# Editing a minibinder against an Actinomycetota alpha/beta hydrolase

The target is an alpha/beta hydrolase from Actinomycetota.

Target sequence: MQEITIALLPPLPGEQWSWREVAAELAAYNYRVRIIPDLPADATPEGGLDLAGAWVAHCALELATEVGRPPALLVAQGEAGRMLTALGFAQKASRRRVVGYVLVDGDLPKPGVQDWPDAPVTYIGGREAHAAELRGWDLLDGGDLAADLRAVADQSA

Starting binder: MKKKKEEKRKLPKLKILSKIMLNLAEDYGLDPEYVEEFLKKVDEAESPEEVLEIMEAALDEFEATNVDEEEIEQAKAFFNFGVFILRRQ

Backbone model:
């Protein structure tokens, strides 16, 4: 039996949503869940595109300092979905196994990125479901997000 | 006084970030012998300023890598943002 971490990734600055309720539900079913902290308010450099790099570096650092570092399921919501490719490469560089990627009503990364995805991808929700389907990703409707995440975590063993 | 305490707390995290950046650069074409040398220097570094100097040199070597692909541009951009973050620490 392989334990994994369900890593709930933070919003980009400007987005206002929270993993708190979903994480509590996952923990109640004894899943290993980690909410990655939000970026510090002073992490915004001059220039808008620097924010994506700052997000990836922050998440990679937070994930690298997790005790035990079991394989990770990387879960992004909203605009952060665009950066899952870069974060996945950072995990490979830190020698941590990624068992899957989940986008929750997320923006999609650029298509055609070489060597990504290196694990199954699940799209949850309707917003970009058609585009996700065209990429061959698994689809879930998001009616019960915690249940959907548990199903993905169970399949990622 | 306060600066030295912050440096002591930050140094291990900066080393972790630097090692991730160096491994990524190797995956995208930075000579493994350079990467091994830079990793050794990062391990031996005793201050954030030393880590920054090492990683700026590594960035110079990575940017000099002759690769003409859009995918490598993304990796170089990530590395550059990592150095930027090191400068802000």
């Amino acid at each position: 039996m392989q334990e994994i971490t369900i890593a709930l990734l933070p919003p980009l600055p400007g987005e206002q949503w929270s993993w708190r309720e979903v994480a509590a539900e996952l923990a109640a079913y004894n899943y290993r869940v980690r909410i990655i902290p939000d970026l510090p308010a002073d992490a915004t450099p001059e220039g808008g595109l620097d924010l994506a790099g700052a997000w990836v570096a922050h998440c990679a650092l937070e994930l690298a300092t997790e005790v035990g570092r079991p394989p990770a399921l990387l879960v992004a919501q909203g605009e952060a979905g665009r950066m899952l490719t870069a974060l996945g490469f950072a995990q490979k560089a830190s020698r941590r196994r990624v068992v899957g990627y989940v986008l929750v009503d997320g923006d999609l990364p650029k298509p055609g990125v070489q060597d990504w995805p290196d694990a199954p991808v699940t799209y949850i929700g309707g917003r970009e479901a058609h585009a996700a389907e065209l990429r061959g990703w698994d689809l879930l409707d998001g009616g019960d997000l915690a249940a959907d995440l548990r199903a993905v975590a169970d399949q990622s063993a | 006084m306060k600066k030295k305490k912050e440096e002591k707390r930050k140094l291990p995290k900066l080393k972790i970030l630097s090692k991730i950046m160096l491994n990524l650069a190797e995956d995208y074409g930075l000579d493994p012998e350079y990467v091994e040398e830079f990793l050794k220097k990062v391990d031996e570094a005793e201050s954030p300023e030393e880590v920054l100097e090492i990683m700026e040199a590594a960035l110079d070597e990575f940017e000099a890598t002759n690769v003409d692909e859009e995918e490598i541009e993304q990796a170089k951009a990530f590395f550059n943002f990592g150095v930027f973050i090191l400068r802000r620490q």

All structures and binding outcomes here are computer predictions, not measurements.

## Ile16 to Leu

Does changing Ile16 to Leu, in the binder's first helix, make it stickier in the prediction? No, about equally sticky. Neither design docks convincingly, so no contacts can be assigned. The two side chains are similarly sized and hydrophobic, which may explain the tie. The starting design remains the baseline.

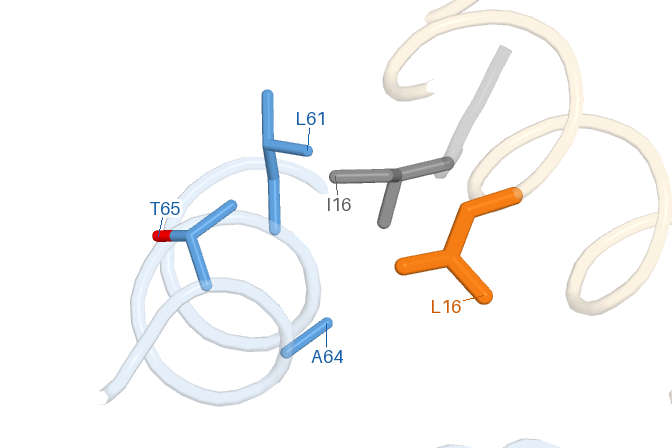
Ile16 to Leu near target Leu61, Ala64 and Thr65, with the old side chain gray, the new one orange and target residues blue. Here and below, any dashes link polar atoms that lie close in one sampled model; the description keeps to bonds found in a majority of the models.

## Leu24 to Lys

Say we change Leu24 to Lys, further along that helix. Gain, loss, or no real change in predicted binding? A loss. Both poses are uncertain, but the position may suit leucine's hydrocarbon better than a charge. Leu24 stays.

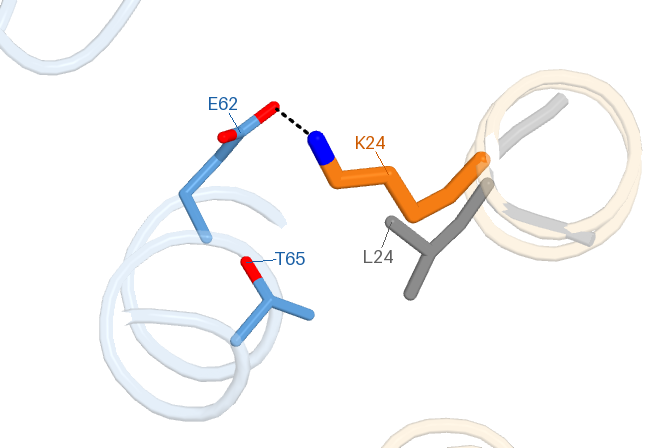
Leu24 to Lys near target Glu62 and Thr65, with the old binder laid onto the new pose.

## Ile20 to Tyr

Would swapping the baseline for the Ile20 to Tyr variant improve our hit? No, it is a predicted setback. Tyrosine's ring may fit this first-helix position poorly, though no reliable pose shows a clash. The edit is dropped.

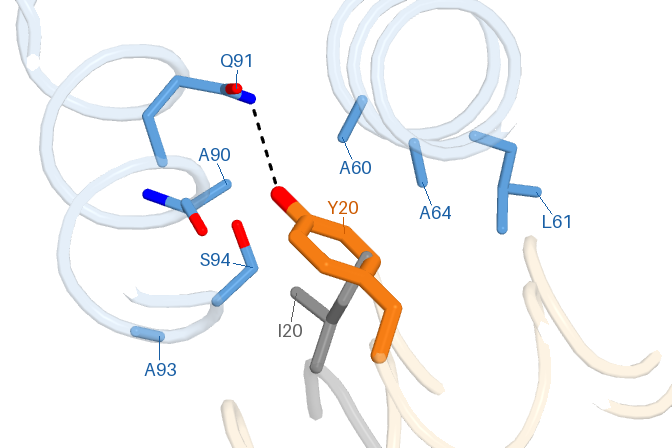
Ile20 to Tyr near target Ala60, Leu61, Ala64, Ala90, Ala93 and Ser94.

## Lys13 to Val

True or false: Lys13 to Val strengthens predicted binding. False; it weakens. Contacts are unresolved before and after. Valine removes both reach and charge from the first helix and is a poorer helix former, any of which could matter. Lys13 stays.

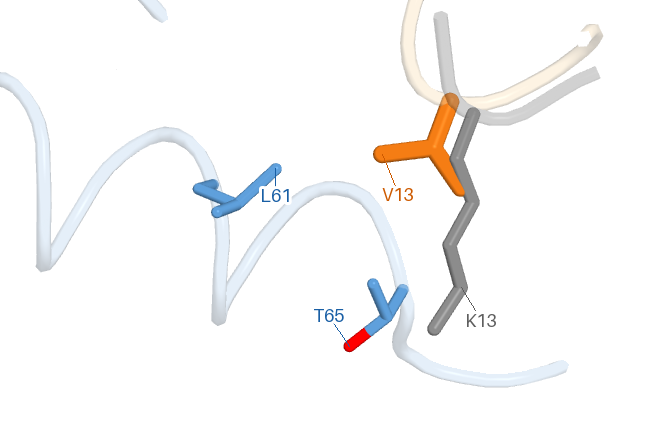
Lys13 to Val near target Leu61 and Thr65, with the old binder laid onto the new pose.

## Leu24 to Val

Is the binder expected to be stickier with Leu24 changed to Val? No, less sticky, and the baseline holds. Docking remains uncertain. Since lysine also loses here, the position seems to need leucine's size and shape as well as its nonpolar character.

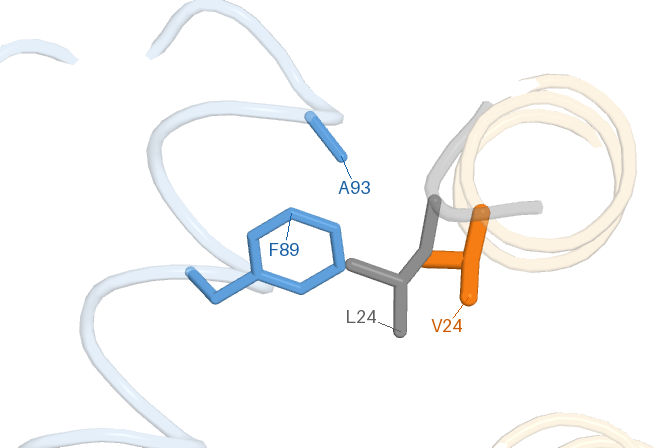
Leu24 to Val near target Phe89 and Ala93.

## Ile16 to Gln

Suppose we engineer Ile16 to Gln into the binder. Does modelled binding gain, lose or hold steady? It loses. No dependable contacts explain this, but with leucine tolerated, glutamine's polar amide is a plausible cause. Ile16 stays.

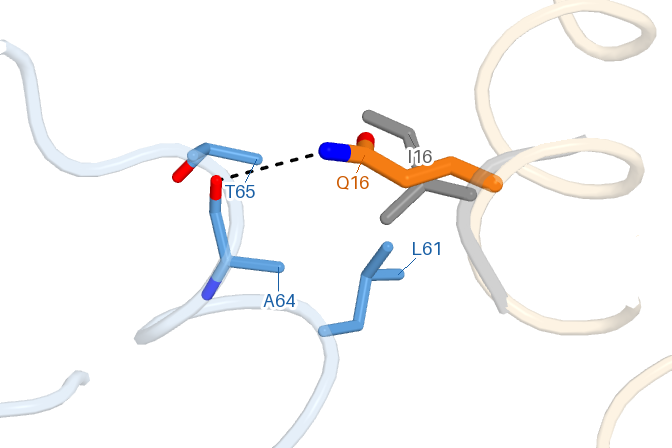
Ile16 to Gln near target Leu61, Ala64 and Thr65.

## Gln74 to Asp

Would the Gln74 to Asp variant be a better hit than the baseline? No, it is predicted to be a lateral move. The edit shortens a side chain in the binder's fourth helix and adds negative charge, with no trustworthy pose either way. It is not carried forward.

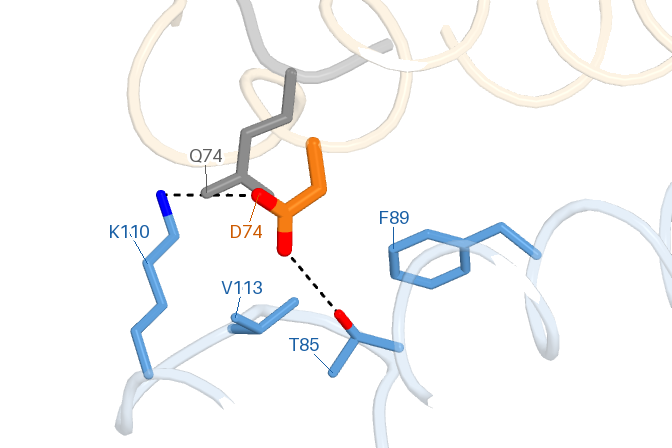
Gln74 to Asp near target Thr85, Phe89, Lys110 and Val113.

## Ile20 to Leu

True or false: Ile20 to Leu tightens computed binding. False; binding gets weaker. The poses are too uncertain to say why. This swap preserves size and hydrophobicity, so isoleucine's branching close to the backbone may matter here. Ile20 stays.

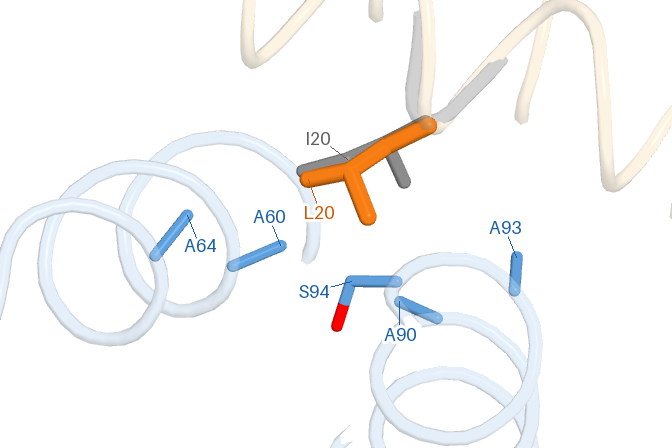
Ile20 to Leu near target Ala60, Ala64, Ala90, Ala93 and Ser94.

## Ile16 to Ala

Does Ile16 to Ala make the modelled binder stickier? No, less sticky, so it is set aside. Neither design settles on the target. Alanine favors helices, but its single methyl group probably offers too little of the nonpolar surface that isoleucine and leucine supply.

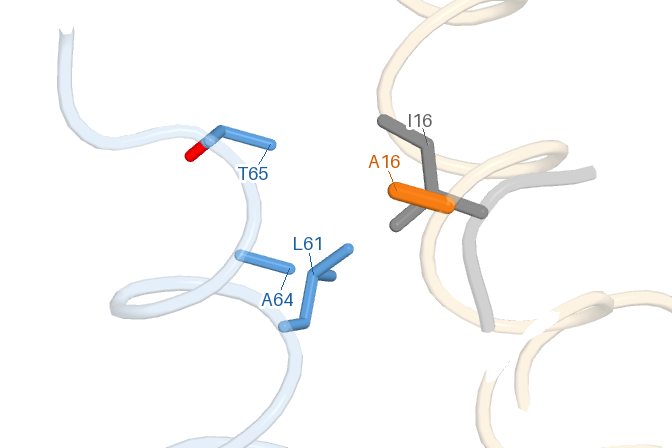
Ile16 to Ala near target Leu61, Ala64 and Thr65.

## Ile16 to Phe

Say we change Ile16 to Phe. Gain, loss, or no real change in expected binding? A loss, and the baseline stands. Placement is again uncertain, but the four substitutions together suggest a preference for a medium aliphatic side chain over a small, polar or aromatic one.

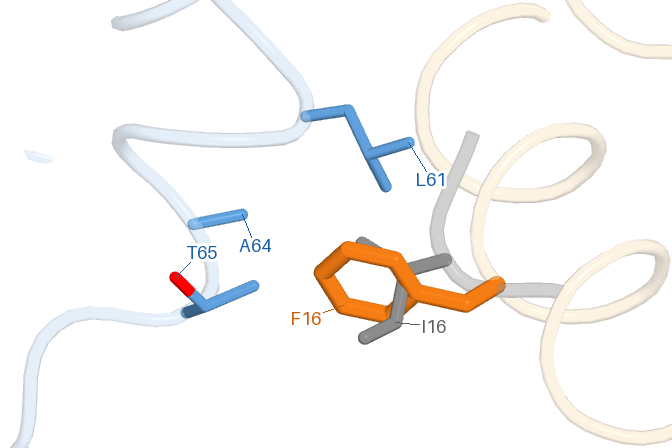
Ile16 to Phe near target Leu61, Ala64 and Thr65.

## Leu17 to Arg

Would adopting the Leu17 to Arg variant improve our hit? No, the prediction is a setback. Without a credible pose the cause is open, though burying arginine's charge where the first helix carries a leucine could be costly. Leu17 stays.

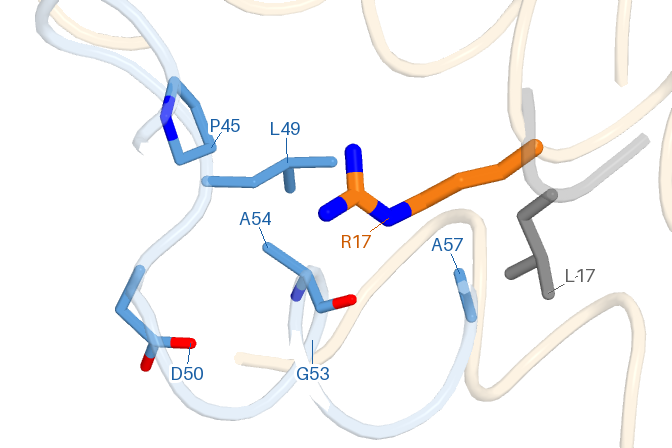
Leu17 to Arg near target Pro45, Leu49, Asp50, Gly53, Ala54 and Ala57, with the old binder laid onto the new pose.

## Ile20 to Ser

True or false: Ile20 to Ser is predicted to strengthen binding. False; it weakens it, and the edit is discarded. Contacts remain undefined. With larger, equal-sized and now smaller replacements all losing, the position appears to favor isoleucine's particular shape.

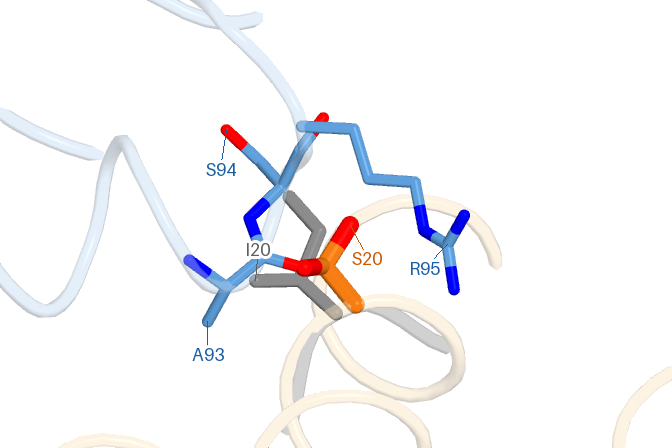
Ile20 to Ser near target Ala93, Ser94 and Arg95, with the old binder laid onto the new pose.

## Phe78 to Asn

Does Phe78 to Asn make the binder stickier in the model? No, less sticky. Neither design has a reliable pose. Trading a broad ring in the fourth helix for a small amide may cost packing, against the target or within the binder. Phe78 stays.

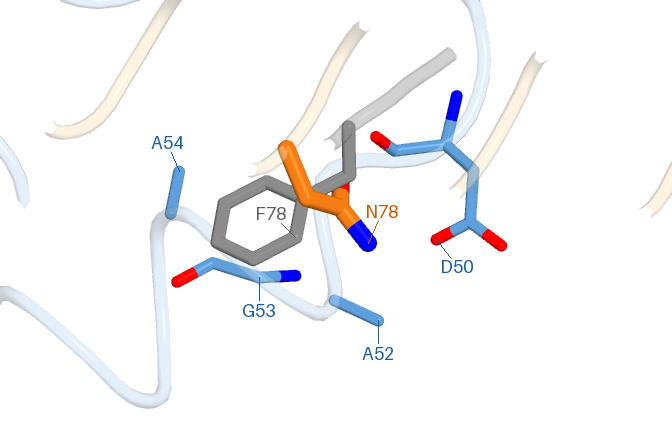
Phe78 to Asn near target Asp50, Ala52, Gly53 and Ala54, with the old binder laid onto the new pose.

## Tyr28 to Phe

Suppose we make the edit Tyr28 to Phe. Does predicted binding gain, lose or hold steady? It gains. With tyrosine the binder has no dependable placement, whereas Phe28, in the first helix, rests against target Phe89. The edit removes only a hydroxyl, so a wholly nonpolar ring probably sits more comfortably on this aromatic partner. This variant becomes the baseline.

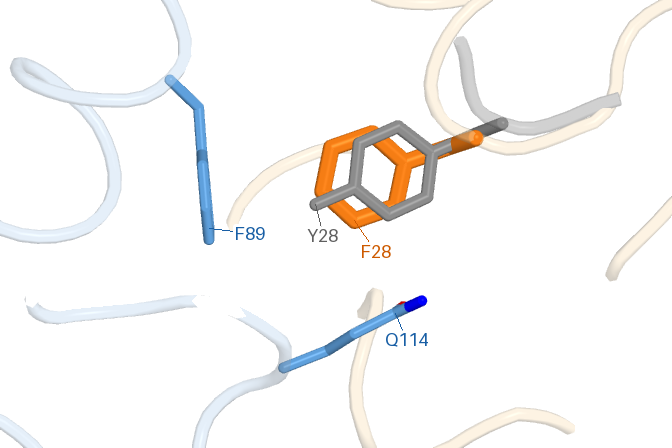
Tyr28 to Phe near target Phe89 and Gln114.

## Glu53 to Ala

Would replacing the baseline with its Glu53 to Ala variant improve our hit? Yes, a large predicted improvement, and the edit is kept. Position 53, in the binder's third helix, has no consistent contact with the target as either residue.

The contacts change elsewhere. Binder Ile20 now packs against target Ala60, binder Ala77 against target Gly53, and binder Phe81 against target His58 while leaving Pro45. Binder Gln74 loses its hydrogen bonds to target Thr85 and the backbone of Ala86. Alanine may stabilize the helix or remove an unfavorable charge, letting the binder seat differently, but the contacts do not establish the cause.

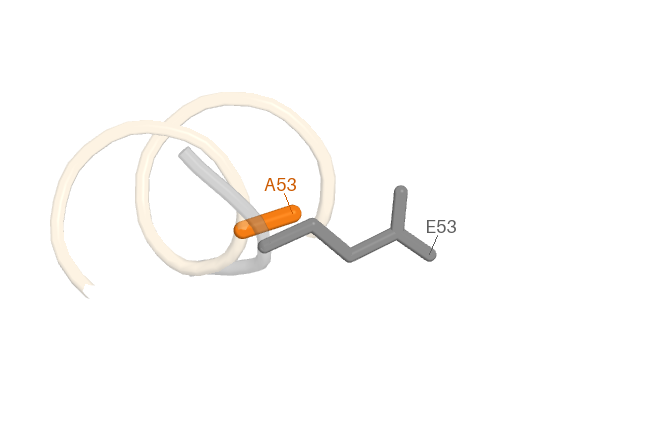
Glu53 to Ala, with no target residue close enough to be drawn.

## The resulting design

The best design carries Tyr28 to Phe and Glu53 to Ala. It is predicted to bind far better than the start, with a confidently modelled interface.

Final binder: MKKKKEEKRKLPKLKILSKIMLNLAEDFGLDPEYVEEFLKKVDEAESPEEVLAIMEAALDEFEATNVDEEEIEQAKAFFNFGVFILRRQ

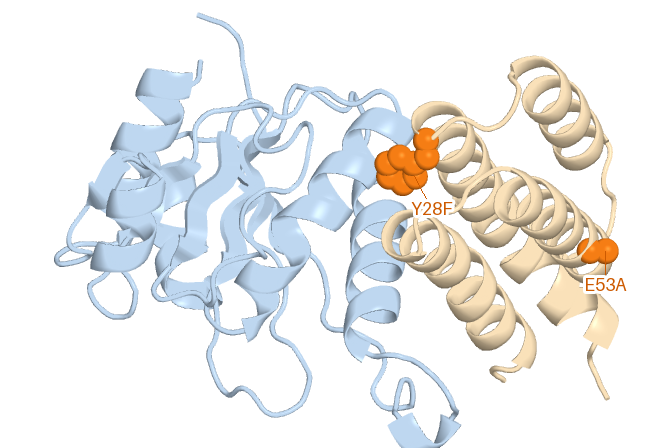
The whole final complex, with the target pale blue, the binder pale orange and side chains that differ from the start as orange spheres.

## What this target wants from a binder

The predictions favor a largely nonpolar face built from the binder's first and fourth helices.

In the first helix, binder Lys13, Ile16 and Leu17 gather around target Leu61, with Leu17 also reaching Ala57. Binder Ile20 meets target Ala60 and Ser94, Leu24 covers target Phe89 and Ala93, and Phe28 joins it on Phe89. The favored choices are a long side chain at 13, isoleucine or leucine at 16, leucine at 17 and 24, isoleucine at 20, and a ring without a hydroxyl at 28.

In the fourth helix, aromatic rings cover a target surface rich in small residues. Binder Phe78 lies on target Val56, Ala57 and Ala60, Phe81 on Ala54, Ala57 and His58, and Phe84 on Pro40, Asp42, Ala43 and Leu49. Binder Ala77 and Gln74 touch target Gly53 and Ala86, respectively. Of these rings, only Phe78 is tested by an edit.

Polar contacts, also untested, border this face. Binder Asp27, Glu70 and Arg88 form salt bridges with target Arg95, Lys110 and Asp42, respectively, and binder Asn23 hydrogen-bonds to the backbone of target Ala93.

The predictions argue against putting polar or charged groups in place of the hydrophobic residues, shrinking those residues, or adding rings at 16 and 20, though these lessons come from uncertain poses. Away from the interface, they strongly favor alanine over glutamate at binder position 53.